# Designing a minibinder for a pentapeptide repeat protein

The binder covers a patch of strands and loops on a pentapeptide repeat-containing protein from a Bacteroidales bacterium, where aromatic side chains lie beside charged ones. The starting design has 69 residues and two helices. All structures and changes in binding come from computation, with nothing measured.

Target: MIEDQKISNIDFRGQALEDEYNNCTFINCNFSEMQIKEVVFEDCKFELCNFSLAKMDAFWRDVQFKECKLTGANFTKINPFSTFSFEQSNLQYAIFVKTKLKNTKFITCNLQEADFTQTDLTMAQFNNCDLQRTIFSNTNLEKADLTTSHNYIIDPNNNTIRKARFSKYGLSGLLLSFGIIIEDVD

Starting binder: SEEEEELIKELEEYLEAFVEFMIWLIIKYRDAKINKPEKAEKYRRGMISAIKSLVDFLEEMAEKFEALQ

Co-folded model of the target and the binder:
């Protein structure tokens, strides 16, 4: 177990991970394309790290990603008791299919084309996120907060949106799945 | 049935993850009581939360299995 360390500028590709990291901060480290498995990250912060196309098959407990590249990262085999927050991170194409992400915070993230099919996002917060072409299919968004996020299209017939919060300026995103045309006519 | 096998697999996978998580929490709690007392409550609350989640999951699974009859 590695504890209370600051780990900087390490390329972890091809290296064995320890079995547990506790209260560690990883700065500018490369985990891209790795299968990250058989490891626990508790109370860890990842800053400026590259997880592009990584398989996140580990236990992530109280983990924060800030300014990370998570493009195409695969979360589908995380331990279901994993908890995260994401800030200022690129999650374009990230895969969250069938994951449990209750209360998860996404703050100022690029979530374009991320896949939340069959994801539990109950009470999740999408604060100032780009949700263009983000996939919401059979997604539980009950009590989720999307009031400051943009470009979402969410079919109310295929997703649970009871008590979810939207700004009035984004409400069209709940209707565009019907194929309507919205014109700005003055 | 294929639906029944999927439910059995879901149940099995969740229980395995729960046992692993609970054992990890117990170990962390016992250690924290001795070496990091300020963290002990975090792990105790985690155990309570995990147990509540298990109860909810088991209720959901029971309903799904009954629906297959």
């Amino acid at each position: 177990m590695i504890e209370d360390q600051k780990i900087s500028n390490i390329d972890f590709r091809g290296q064995a991970l320890e079995d547990e990291y506790n209260n560690c901060t990883f700065i500018n480290c490369n985990f891209s394309e790795m299968q990250i498995k058989e490891v626990v990250f508790e109370d860890c912060k990842f800053e400026l790290c590259n997880f592009s196309l990584a398989k996140m098959d580990a236990f992530w407990r109280d983990v924060q990603f800030k300014e990370c590249k998570l493009t195409g990262a695969n979360f589908t085999k995380i331990n279901p008791f994993s908890t995260f927050s994401f800030e200022q991170s690129n999650l374009q194409y990230a895969i969250f299919v069938k994951t449990k992400l209750k209360n998860t915070k996404f703050i100022t993230c690029n979530l374009q084309e991320a896949d939340f099919t069959q994801t539990d996002l109950t009470m999740a917060q999408f604060n100032n996120c780009d949700l263009q072409r983000t996939i919401f299919s059979n997604t539980n968004l009950e009590k989720a907060d999307l009031t400051t996020s943009h470009n979402y299209i969410i079919d109310p017939n295929n997703n649970t949106i009871r008590k979810a919060r939207f700004s009035k300026y984004g409400l069209s995103g709940l209707l565009l799945s019907f194929g309507i045309i919205i014109e700005d006519v003055d | 049935s294929e639906e029944e096998e999927e439910l059995i697999k879901e149940l099995e996978e969740y229980l395995e993850a729960f046992v692993e998580f609970m054992i990890w929490l117990i170990i962390k709690y016992r250690d924290a009581k001795i070496n990091k007392p300020e963290k002990a409550e975090k792990y105790r609350r985690g155990m309570i939360s995990a147990i509540k989640s298990l109860v909810d999951f088991l209720e959901e699974m029971a309903e799904k299995f009954e629906a297959l009859q």

Mutations always refer to the binder.

## p.Phe18Leu + p.Lys39Tyr + p.Lys42Ile

Binder Phe18 rests on target Phe81, while Lys39 and Lys42 form salt bridges within the target's acidic cluster of Glu42, Asp43 and Asp62. Under this mutant, interaction is predicted to be strongly disfavoured. No reliable pose emerges, perhaps because both positive charges are gone.

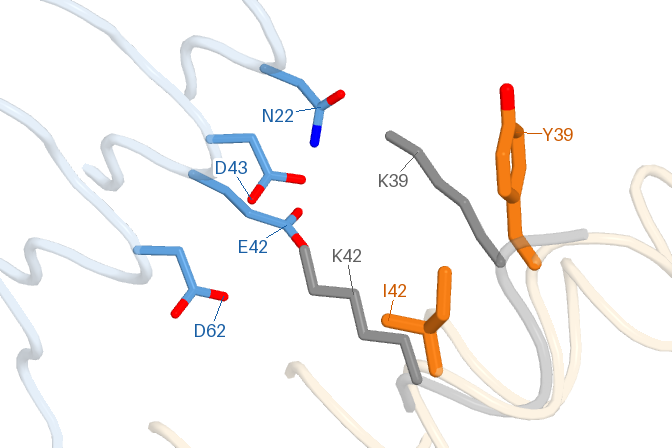
p.Lys42Ile and p.Lys39Tyr, overlaid on the earlier pose near target Asn22, Glu42, Asp43 and Asp62, with old side chains gray, new ones orange and target residues blue. Only one of the repeated predictions is pictured each time, with dashes for its possible hydrogen bonds; only those that persist from model to model count as bonds in the text.

## p.Phe18Ile

Here only the ring against target Phe81 is replaced. Predicted affinity is roughly preserved. Isoleucine keeps the contact, suggesting that it need not be aromatic.

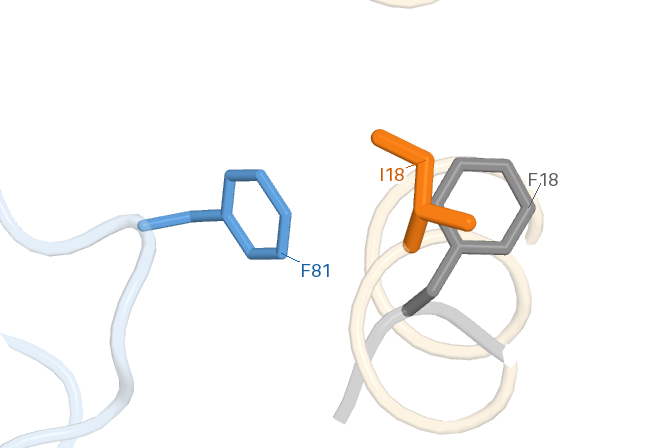
p.Phe18Ile beside target Phe81.

## p.Phe18Met

The same ring becomes a flexible methionine. Relative to the starting design, this mutant is predicted to bind about the same. Methionine also reaches target Phe81, although binder Tyr14 loses that contact. Neither replacement is kept.

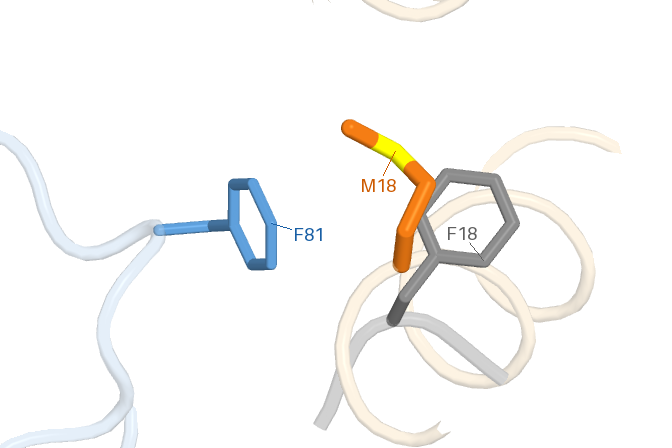
p.Phe18Met beside target Phe81.

## p.Phe18Asn + p.Phe21Val

Binder Phe21 lies against target Phe59, Arg61 and Phe81, the last shared with Phe18. With both rings replaced, modelled interaction is disfavoured. Asn18 still meets Phe81, but Val21 no longer reaches Arg61. Reduced nonpolar coverage is a plausible cause.

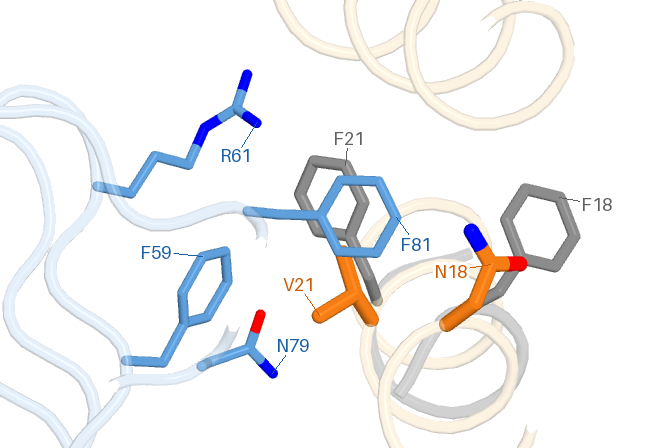
p.Phe21Val and p.Phe18Asn with target Phe59, Arg61, Asn79 and Phe81.

## p.Phe21Ile + p.Lys28Ile

Phe21 changes alongside Lys28, which pairs with target Glu20 and Glu42. Where these mutations are made, predicted affinity falls sharply. The binder cannot be placed with confidence; losing the ring, the charge or both may be responsible.

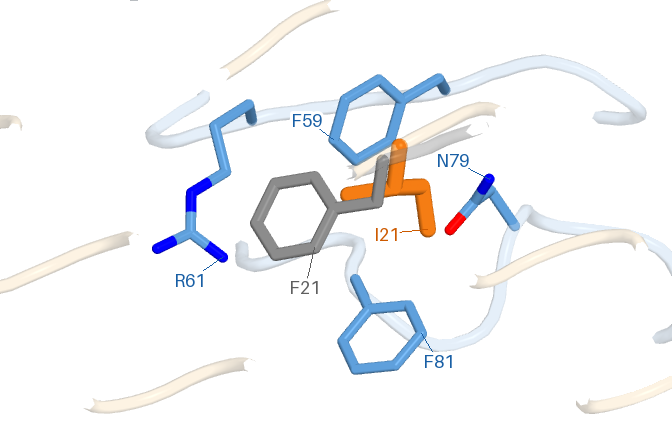
p.Phe21Ile overlaid on the earlier pose, with target Phe59, Arg61, Asn79 and Phe81.

## p.Gly46Asp

Gly46, in the binder's second helix, has no lasting target contact. Relative to the starting design, this mutant is predicted to bind better, and it becomes the best design so far. Asp46 forms a salt bridge with target Arg61, which seems to outweigh its closeness to the negative target Asp62. The binder's lysines also rearrange: Lys39 gains target Glu42, while Lys42 leaves Glu42 and Asp43 and approaches Arg61.

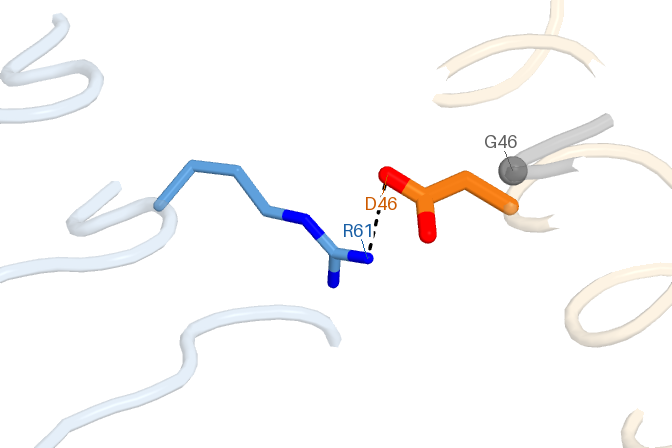
p.Gly46Asp beside target Arg61.

## p.Tyr43Phe

Binder Tyr43 both leans on and hydrogen-bonds to target Glu42. Under this mutant, interaction is predicted to be disfavoured. The ring still packs, but the hydrogen bond goes, as does binder Lys39's salt bridge to Glu42. The hydroxyl probably matters because a partly covered carboxylate needs polar partners.

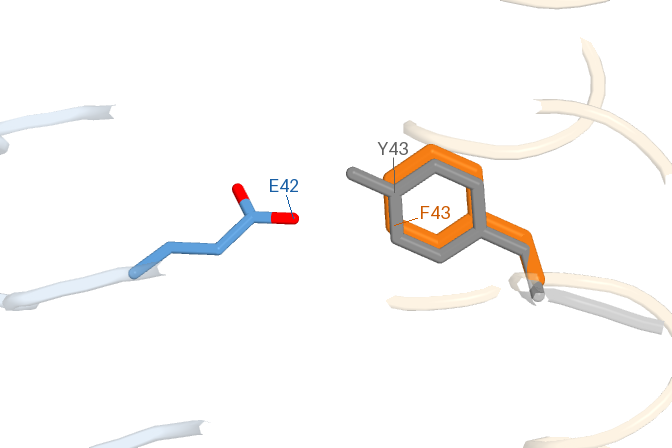
p.Tyr43Phe beside target Glu42.

## p.Phe18Val + p.Lys28Tyr + p.Lys39Arg

Phe18 touches target Phe81, Lys28 pairs with target Glu20 and Glu42, and Lys39 with Glu42 and Asp43. Where all three change, computed affinity drops steeply, leaving no trustworthy pose. Arginine retains a positive charge, so the neutral Tyr28 is a natural suspect, though it is not tested alone.

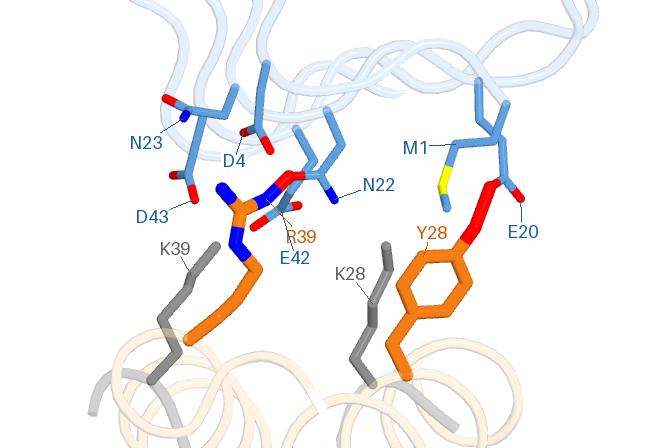
p.Lys39Arg and p.Lys28Tyr with target residues including Glu20, Asn22, Glu42 and Asp43.

## p.Tyr14Arg + p.Phe21Leu

Tyr14 rests on target Phe81 and Lys100, and Phe21 on target Phe59, Arg61 and Phe81. Relative to the best design so far, this mutant is expected to bind far worse. Its placement is uncertain. Two rings disappear, and arginine might also repel Lys100.

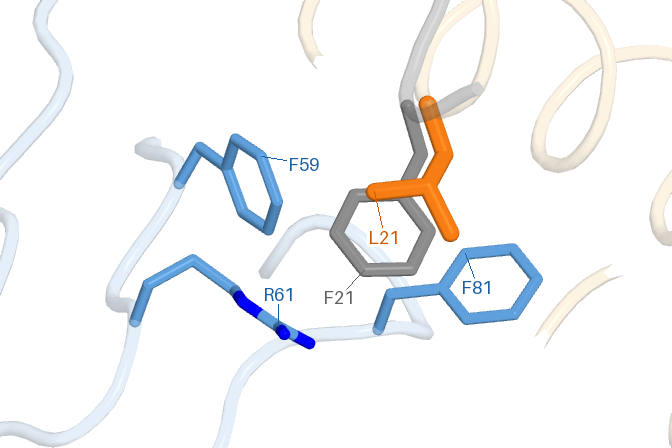
p.Phe21Leu with target Phe59, Arg61 and Phe81.

## p.Glu16Gln + p.Asp31Asn

Neither of these first-helix acids touches the target consistently. With both turned into amides, predicted interaction is favoured, and both are carried forward. The amides make no steady contacts either. Less negative charge may suit the acidic target surface, but that is conjecture.

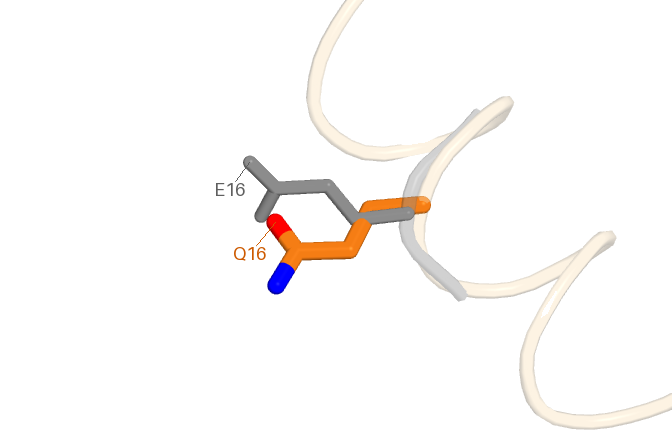
p.Glu16Gln, with no target residue near enough to draw.

## p.Phe21Tyr + p.Lys42Leu

Phe21 spans target Phe59, Arg61 and Phe81; Lys42 pairs with target Asp62, close to Arg61. Where these mutations are made, modelled affinity plunges. Tyr21 keeps the aromatic contacts but not Arg61, and Leu42 finds no partner. Either loss could outweigh relief from the repulsion between Lys42 and Arg61.

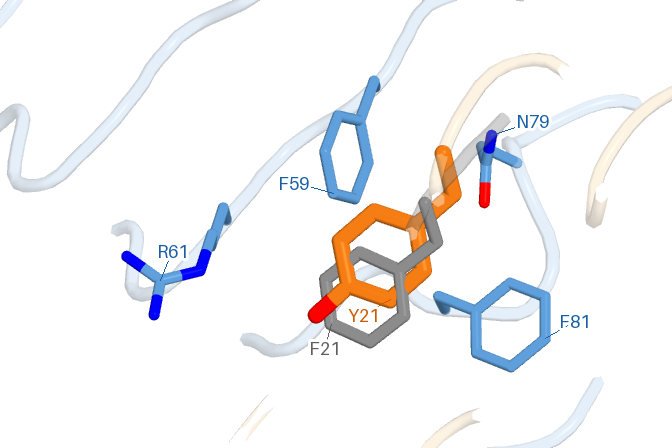
p.Phe21Tyr with target Phe59, Arg61, Asn79 and Phe81.

## p.Ser1Gly + p.Ile27Val + p.Ala50Gly

These residues, at the binder's N-terminus and in either helix, lack steady target contacts. Relative to the best design so far, this mutant is predicted to bind better, and all three mutations stay. The smaller replacements make no lasting contacts either, so contacts do not explain the gain.

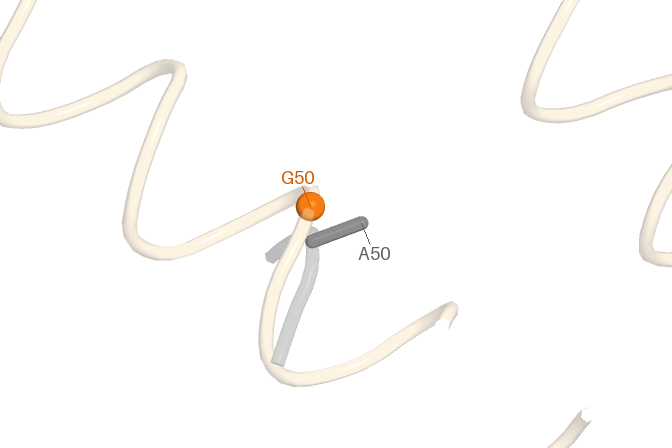
p.Ala50Gly, with no target residue within drawing range.

## p.Phe21Tyr + p.Lys39Met + p.Lys42Arg

Besides Phe21's packing, this alters the salt bridges from Lys39 to target Asp43 and from Lys42 to target Asp62. Under this mutant, interaction is expected to be strongly disfavoured. Tyr21 hydrogen-bonds to target Arg61 instead of packing against it, Met39 has no stable contact, and Arg42 bridges Asp43 and Asp62 while remaining near Arg61. The new polar contacts apparently cannot repay what is lost.

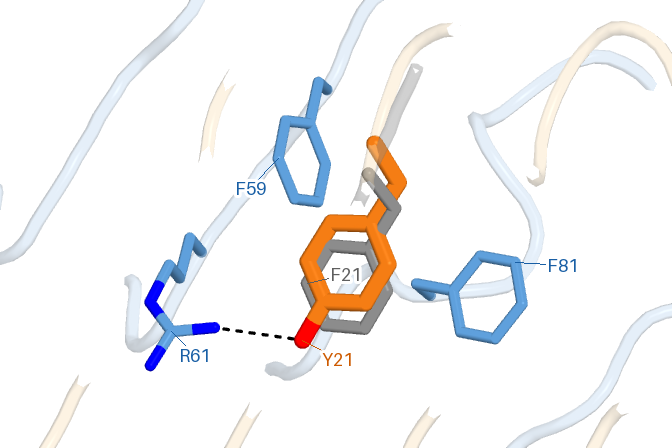
p.Phe21Tyr with target Phe59, Arg61 and Phe81.

## p.Arg30Lys + p.Ser49Gly + p.Glu66Ala

None of these helical residues engages the target steadily. Where all three change, predicted affinity climbs, giving a new best design so far. The replacements also lack lasting contacts, leaving the cause unclear.

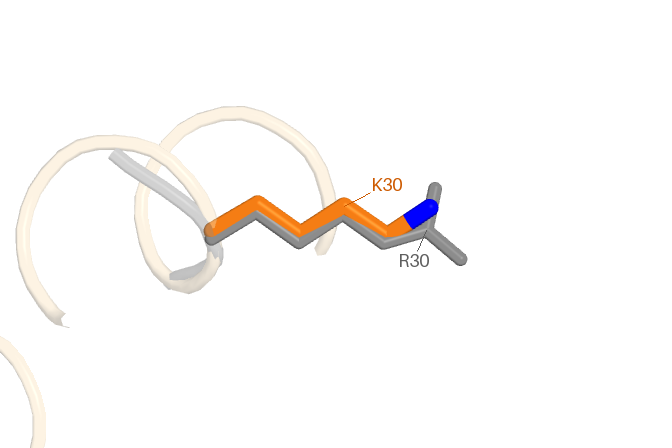
p.Arg30Lys, with no target residue close enough to show.

## p.Phe21Leu + p.Ser53Ala

Phe21 covers target Phe59, Arg61 and Phe81, whereas Ser53 only grazes Phe81. Relative to the best design so far, this mutant is predicted to bind much worse. Ala53 still grazes Phe81, but Leu21 loses Arg61, suggesting that leucine cannot match a flat ring's coverage.

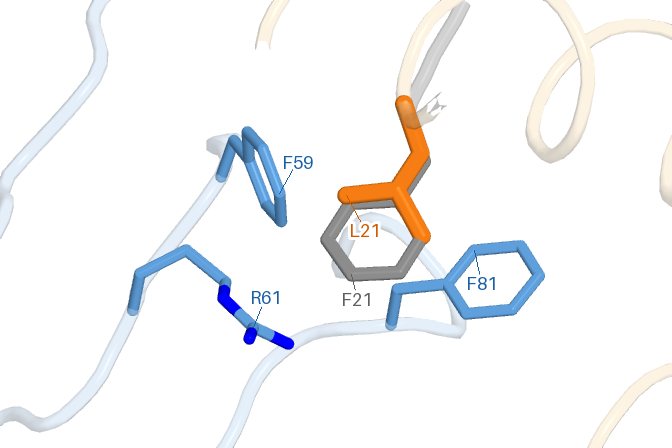
p.Phe21Leu with target Phe59, Arg61 and Phe81.

## p.Phe18Leu + p.Tyr43Phe

Phe18 contacts target Phe81, and Tyr43 hydrogen-bonds to target Glu42. Under this mutant, computed interaction is heavily disfavoured. Both replacements still pack, but the hydrogen bond is lost. This fits the earlier p.Tyr43Phe result, although leucine may add to the penalty.

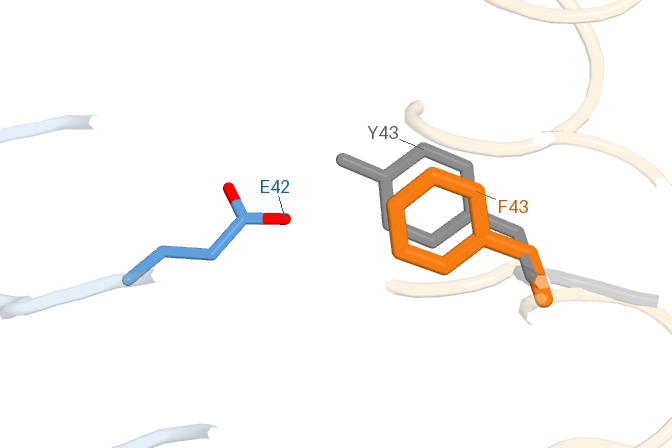
p.Tyr43Phe beside target Glu42.

## The final design

The best design overall carries p.Ser1Gly + p.Glu16Gln + p.Ile27Val + p.Arg30Lys + p.Asp31Asn + p.Gly46Asp + p.Ser49Gly + p.Ala50Gly + p.Glu66Ala. It is predicted to bind far better than the start, with a confidently modelled interface.

Final binder: GEEEEELIKELEEYLQAFVEFMIWLIVKYKNAKINKPEKAEKYRRDMIGGIKSLVDFLEEMAEKFAALQ

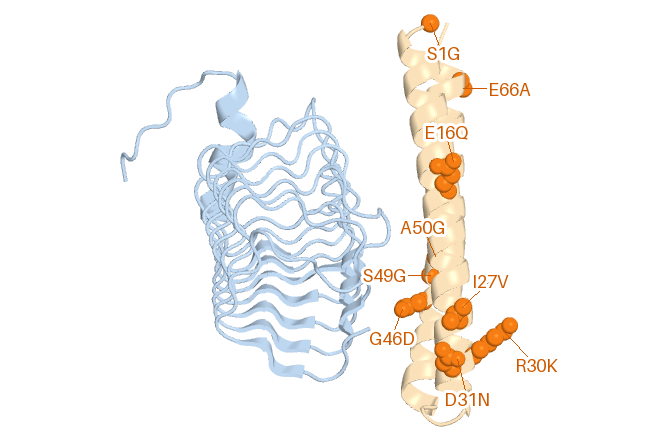
The whole final complex, with the target pale blue, the binder pale orange and changed side chains as orange spheres.

## What this target wants

The predictions favour nonpolar cover for target Val40, Phe59, Pro80 and Phe81, supplied by binder Tyr14, Ala17, Phe18, Phe21 and Trp24. Position 18 accepts isoleucine or methionine. Position 21 appears to need phenylalanine, which also packs against target Arg61: every mutant replacing it fares worse, though none changes it alone.

Around this patch, the predictions favour complementary polar groups. Binder Lys28 meets target Glu20 and Glu42, Lys39 meets Asp43, and Lys42 meets Asp62, while the binder's Tyr43 hydroxyl bonds to target Glu42. Binder Asp46, the only gain traced to a single mutation, pairs with target Arg61. Binder Asp56 pairs with target Lys102, although it is never varied.

The predictions argue against removing the Tyr43 hydroxyl and, less directly, against replacing Phe21 or neutralising the binder's interface lysines.